# Reading side-chain swaps in a minibinder for a DNA repair protein

A tryptophan on one helix of the target, a DNA repair protein, offers a broad aromatic face and a ring NH that can donate a hydrogen bond. A 73-residue minibinder lays its second helix across this site.

Target sequence: MSQPGDNHQLALDRFLDEHPDVATELNTLNPLAAQAKGETLAQYRAERLHEAFEAEAERQGLFAWELTLKLTAESGEAFEAQRLEVHKEVAQMAGLSWVEYCQLHDLAD

Starting binder: MGREGIEELLELEDEISREMDEFIEKSPEEDVDWLEFIKSLVESVMDSMIAAAEHENGVDLSWVRERMRRRPR

Co-folded model of the target and the binder:
């Protein structure tokens, strides 16, 4: 089974397919704005894409990694299972009991 | 820990995120997508720690987090 991060590019591709307004914005970026920041147009585009992706995750009430899983999972059931596994890892890394973590994030169980 | 301590954690979170952005900028293009996913996980861990501290202290600093996320990097 591929790692969740292996699919991040796929998630970005699907994100752009679902958000043609973002795709249009990224295709019309001003190269002089990139130059003013000391960046290539490609670097500037990547920054704007990741900003838009994070904004959409926030709009849906999701962390960016959750949106990645949502866009790449084979089904809604697969998404929820993968999401739960990652939340458990996050809780452990944060030093929180699963009960405390669920209360903070309004998760069942 | 009080409100002032939680604000320091928010500043630390912002600093760590900036350091990760700088690391990603220096990384090979082929690694960027994986590193952005990892950055999101690290931010989730820090956000959870801060939320737990806010809950324990009875404060809500979501407006501070929103301002920090809007600041240029």
């Amino acid at each position: 089974m591929s790692q969740p991060g292996d699919n991040h590019q796929l998630a970005l591709d699907r994100f752009l397919d679902e958000h043609p307004d973002v795709a249009t914005e990224l295709n019309t970026l001003n190269p002089l704005a990139a130059q003013a920041k000391g960046e290539t147009l490609a670097q500037y585009r990547a920054e704007r894409l990741h900003e838009a992706f994070e904004a959409e995750a926030e709009r849906q009430g999701l962390f960016a990694w959750e949106l990645t899983l949502k866009l790449t999972a084979e089904s809604g059931e697969a998404f929820e299972a993968q999401r739960l596994e990652v939340h458990k890892e996050v809780a452990q890394m944060a030093g929180l009991s699963w009960v405390e973590y669920c209360q903070l994030h309004d998760l069942a169980d | 820990m009080g409100r002032e301590g939680i604000e320091e954690l928010l500043e630390l979170e912002d600093e760590i995120s900036r350091e990760m952005d700088e690391f990603i900028e220096k990384s090979p293009e082929e690694d960027v997508d994986w590193l952005e996913f990892i950055k999101s996980l690290v931010e989730s861990v820090m956000d959870s720690m801060i939320a737990a501290a806010e809950h324990e202290n009875g404060v809500d600093l979501s407006w501070v987090r929103e301002r920090m996320r809007r600041r240029p990097r």

All structures and binding changes here are computational predictions, not laboratory observations. Each round swaps binder residues in the parent, the best design so far.

## Round 1: Asp33→Ala

On binder helix 2, Asp33 rests against target His8 and Gln9. What does trimming it to alanine do?

The swap is predicted to boost binding and is carried forward. Ala33 keeps the His8 contact, which binder Phe37 now shares. This spot may prefer a small, uncharged group.

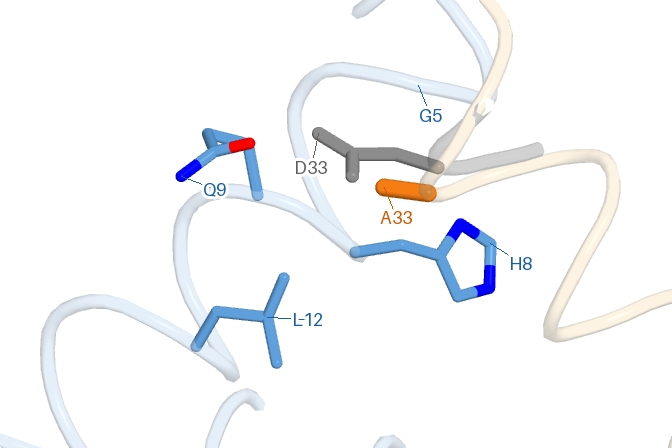
Asp33→Ala, with the old side chain gray, the new one orange, and target Gly5, His8, Gln9 and Leu12 blue. Here and below, any dashes link polar atoms that lie close in one sampled model; the description keeps to bonds found in a majority of the models.

## Round 2: Ser44→Ile/Asp47→Phe

Midway along helix 2, Ser44 hydrogen-bonds to target Trp65 and touches Phe63 and Val90, while binder Asp47 grazes Phe63. How do two hydrophobic replacements fare?

The calculation strongly disfavors them, so the parent stays. Ile44 adds contact with target His105 but cannot make the hydrogen bond, a likely cost. Phe47 finds no steady partner.

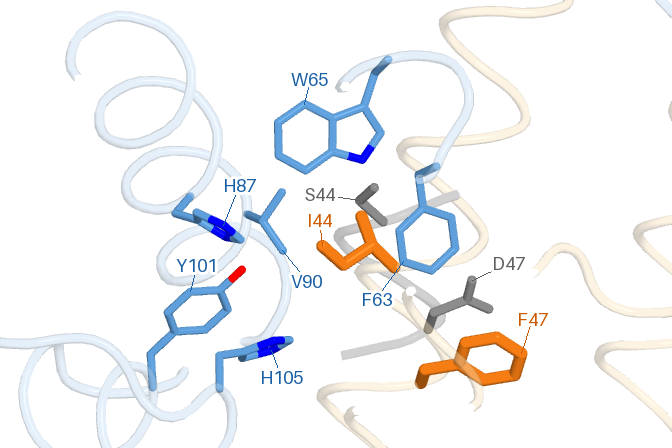
Ser44→Ile/Asp47→Phe beside target Phe63, Trp65, Val90 and His105.

## Round 3: Trp34→Asn/Ser44→Trp

Trp34 on helix 2 lies against target Pro4 and Gly5. What if it becomes asparagine while tryptophan replaces Ser44, the partner of target Trp65?

Binding is predicted to weaken sharply, and both swaps are dropped. No reliable bound arrangement emerges. Crowding at position 44 is plausible, though neither swap is isolated.

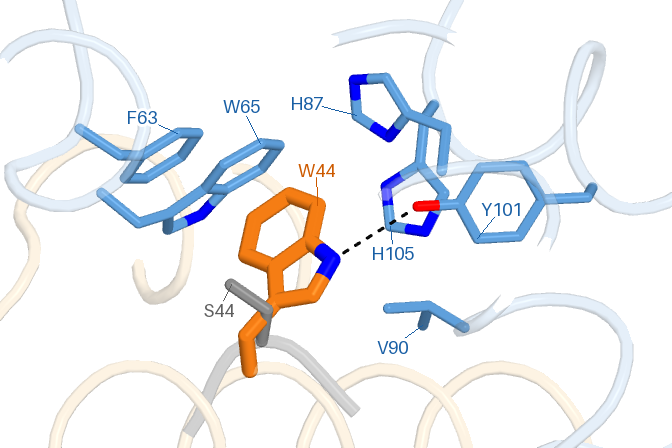
Ser44→Trp among target Phe63, Trp65, Val90 and His105.

## Round 4: Glu25→Ile/Phe37→His

Glu25 on helix 1 brushes target Gln43, and Phe37 on helix 2 meets target His8, Trp65 and Thr68. Do isoleucine and histidine change anything?

Predicted binding is about the same, and the parent stands. Ile25 gains packing and a backbone hydrogen bond with Gln43, while His37 loses only Thr68. The effects may cancel.

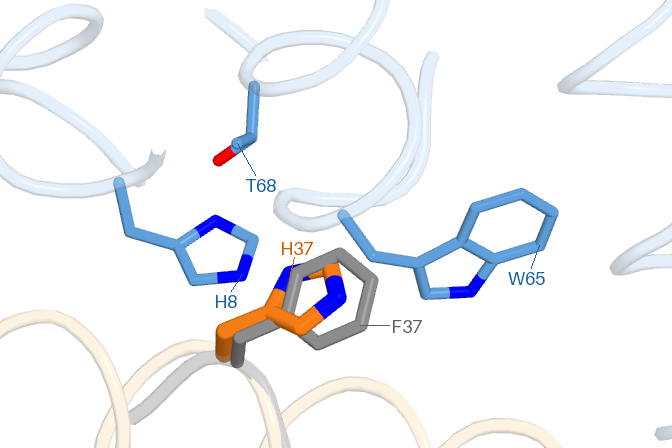
Phe37→His with target His8, Trp65 and Thr68.

## Round 5: Trp34→His/Ser44→Val

What happens if histidine replaces Trp34 against target Pro4 and Gly5, and valine replaces Ser44 beside target Trp65?

The pair is computed to be highly unfavorable and is discarded. The binder cannot be placed with confidence. Valine is fairly small but lacks a hydroxyl, so lost hydrogen bonding may contribute.

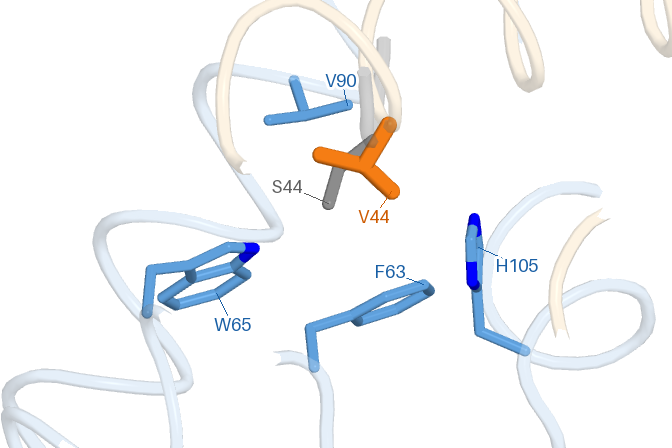
Ser44→Val near target Phe63, Trp65, Val90 and His105.

## Round 6: Asp21→Arg/Phe37→Tyr

Asp21 on helix 1 has no steady contact, while Phe37 touches target His8, Trp65 and Thr68. What comes of a charge reversal and an added hydroxyl?

The calculation favors the pair, which enters the parent. Tyr37 keeps those contacts and reaches target Pro4, and Arg21 skims target Glu54. Broader ring packing or charge attraction could be responsible.

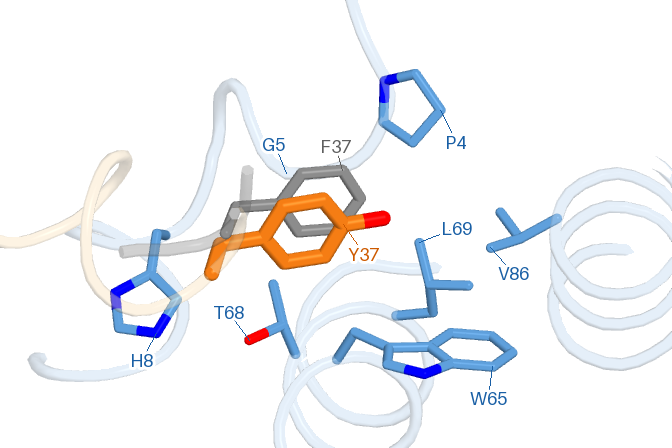
Phe37→Tyr amid target Pro4, His8, Trp65 and Thr68.

## Round 7: Glu36→Lys/Val45→Gly

On helix 2, Glu36 touches target His50 near the like-charged target Glu54, and Val45 nestles against target Val90, Met93 and Ala94. How do lysine and glycine compare?

They are predicted to diminish binding greatly and are dropped. No dependable pose results. Glycine removes a hydrophobic side chain and tends to loosen helices, perhaps outweighing any charge relief from lysine.

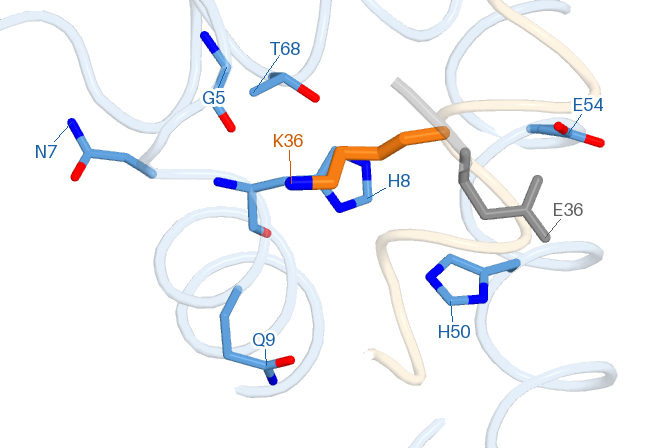
Glu36→Lys, laid onto the parent's pose, near target His8, His50 and Glu54.

## Round 8: Ser44→Val/Ser48→Lys

Ser48, one turn beyond Ser44, touches target Tyr101. The serines hydrogen-bond to target His105 and Trp65, respectively. What do valine and lysine bring?

This variant is heavily disfavored by the calculation, leaving the parent unchanged. Its placement is uncertain, but removing both hydroxyls probably sacrifices both bonds.

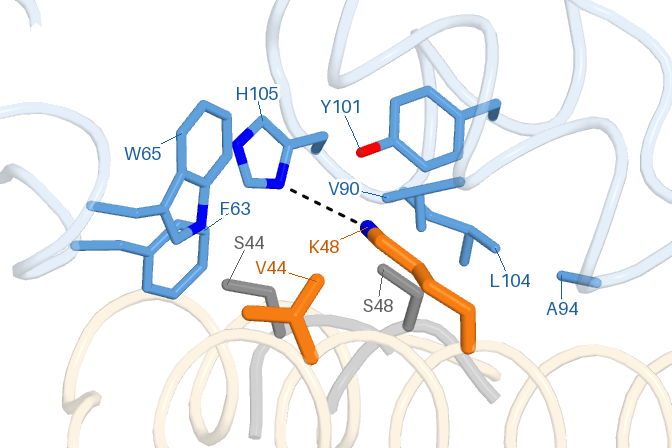
Ser44→Val/Ser48→Lys with target Trp65, Val90, Tyr101 and His105.

## Round 9: Arg65→Lys

Binder Arg65, on helix 3, has no lasting target contact. Does lysine make a difference?

The swap is computed to be roughly neutral and is not kept. Lys65 also lacks a partner, probably explaining the result, although binder Ala51 now touches target Leu104.

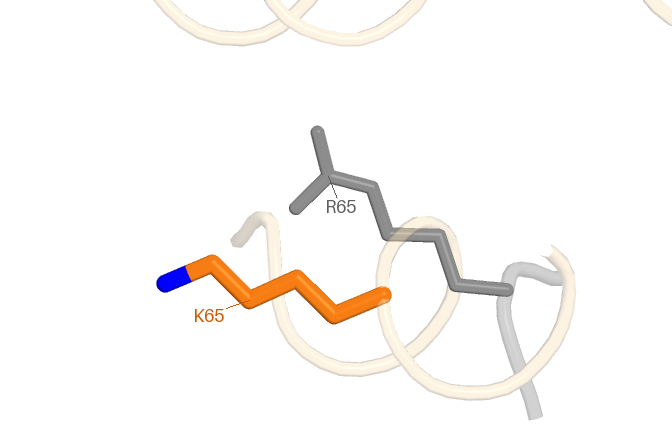
Arg65→Lys, with the old binder laid onto the new pose and no target residue close enough to draw.

## Round 10: Glu29→Arg/Tyr37→Glu

Glu29 on helix 2 just reaches target Ala42, while Tyr37 contacts target Pro4, His8, Trp65 and Thr68. How are arginine and glutamate received?

A large loss of binding is predicted, so neither is retained. The complex has no trustworthy pose. A carboxylate likely substitutes poorly for ring packing, though Arg29 may contribute.

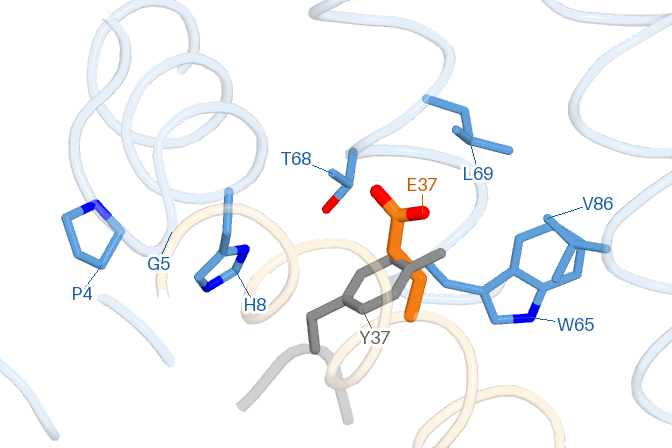
Tyr37→Glu beside target Pro4, His8, Trp65 and Thr68.

## Round 11: Ser48→Gln

Ser48 touches target Tyr101 and hydrogen-bonds to His105. What does a longer polar side chain do here?

This swap alone is predicted to weaken binding severely and is rejected. No clear binding mode remains. Glutamine can also hydrogen-bond, which suggests that serine's short reach matters.

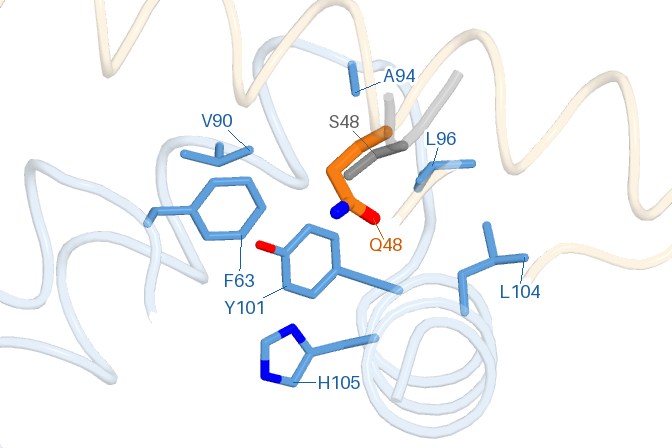
Ser48→Gln near target Tyr101, Leu104 and His105.

## Round 12: Glu25→Arg/Glu54→Ala

Binder Glu25 sits near target Glu39 and Glu47, while binder Glu54, on helix 2, has no steady contact. What follows from removing both binder charges in favor of arginine and alanine?

The calculation strongly favors this variant, making it the parent. Arg25 lies against Glu39 and has a backbone hydrogen bond with target Gln43. Binder Leu61 and Arg65 engage target Leu104, and binder Arg73 bonds to target His50. Less repulsion from an acidic surface is a plausible cause, with neither swap isolated.

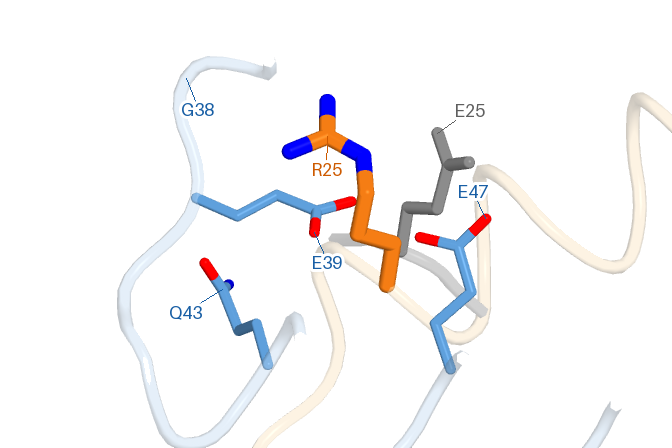
Glu25→Arg with target Glu39, Gln43 and Glu47.

## Round 13: Ser44→Ile

Ser44 still touches target Phe63 and Val90 and bonds to Trp65. How does isoleucine fare alone?

It is computed to be very unfavorable, and serine stays. Ile44 touches Trp65 and Val90 but loses Phe63 and the hydrogen bond, and contacts shift elsewhere. A need for a small hydroxyl side chain would fit every replacement tried here.

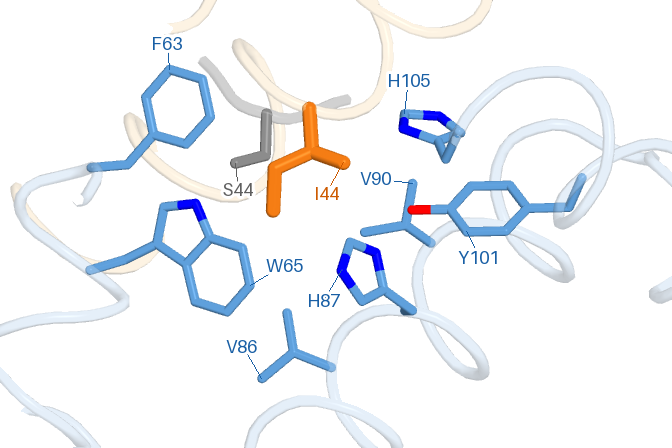
Ser44→Ile among target Phe63, Trp65 and Val90.

## Round 14: Trp34→Arg

Trp34 now touches only target Gly5. What if it becomes arginine?

Predicted binding hardly moves, and the parent is retained. Arg34 makes no steady contact, and binder Tyr37 loses target Pro4. The tryptophan apparently contributes little.

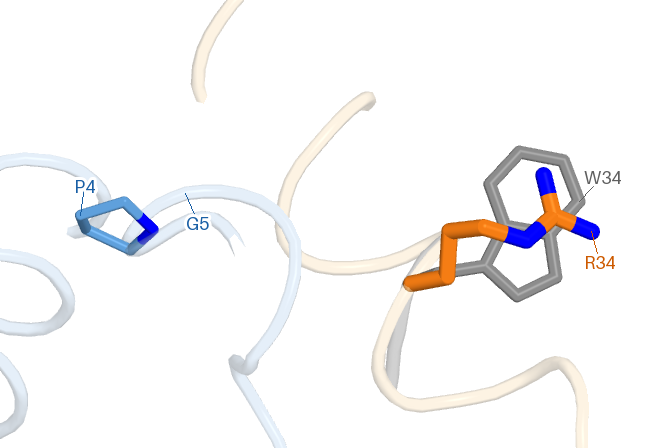
Trp34→Arg beside target Pro4 and Gly5.

## Round 15: Ala33→Asn/Glu36→Arg

Ala33 touches target His8 and Gln9, and binder Glu36 meets target His50. What do asparagine and arginine offer?

They are predicted to diminish binding and are set aside. Asn33 hydrogen-bonds to Gln9 and Arg36 to His50, but binder Arg25 loses target Glu39 and Gln43. The new bonds may not repay those losses.

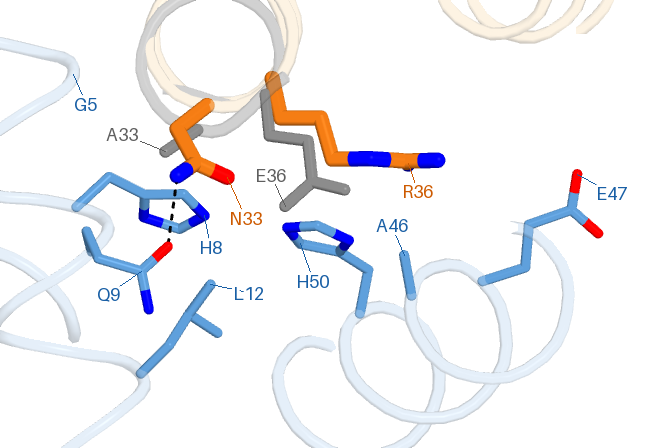
Ala33→Asn/Glu36→Arg with target Gly5, His8, Gln9 and His50.

## Round 16: Ala51→Leu/Arg65→Lys

Ala51 on helix 2 touches target Leu104. Binder Arg65 hydrogen-bonds to that residue's backbone and forms a salt bridge with target Asp106. How do leucine and lysine perform?

The pair is predicted to strengthen binding and is kept. Both positions retain their contacts, while binder Ala52 loses target Leu96. The contacts do not explain the gain, though leucine may cover Leu104 more fully.

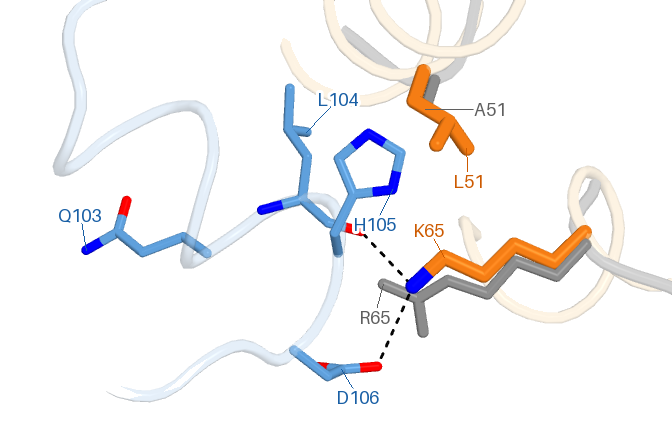
Ala51→Leu/Arg65→Lys near target Leu104, His105 and Asp106.

## What this target wants from a binder

The best design carries Asp21→Arg/Glu25→Arg/Asp33→Ala/Phe37→Tyr/Ala51→Leu/Glu54→Ala/Arg65→Lys and is predicted to bind far better than the start.

Final binder: MGREGIEELLELEDEISREMREFIRKSPEEDVAWLEYIKSLVESVMDSMILAAAHENGVDLSWVKERMRRRPR

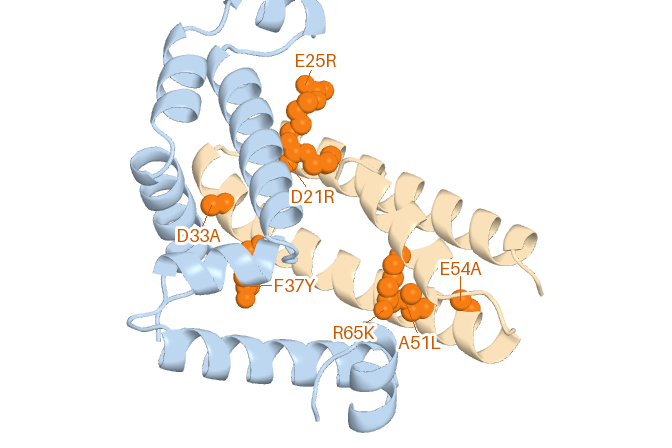
The final complex, with the target pale blue, the binder pale orange and side chains that differ from the start as orange spheres.

The predictions favor an interface carried by helix 2, with small serines at 44 and 48 hydrogen-bonding to target Trp65 and His105. Around them, the favored designs have an aromatic ring at 37 against target His8 and Trp65, valine at 45 on the target's Val90 and Met93 patch, alanine at 33, and leucine at 51 beside target Leu104. Positive side chains at binder positions 21, 25 and 65 appear to suit this acidic target, while position 34 tolerates arginine.

The calculation argues against enlarging either serine. Less certainly, because these swaps came in pairs, it also disfavors glycine at 45, glutamate at 37, and asparagine at 33 together with arginine at 36.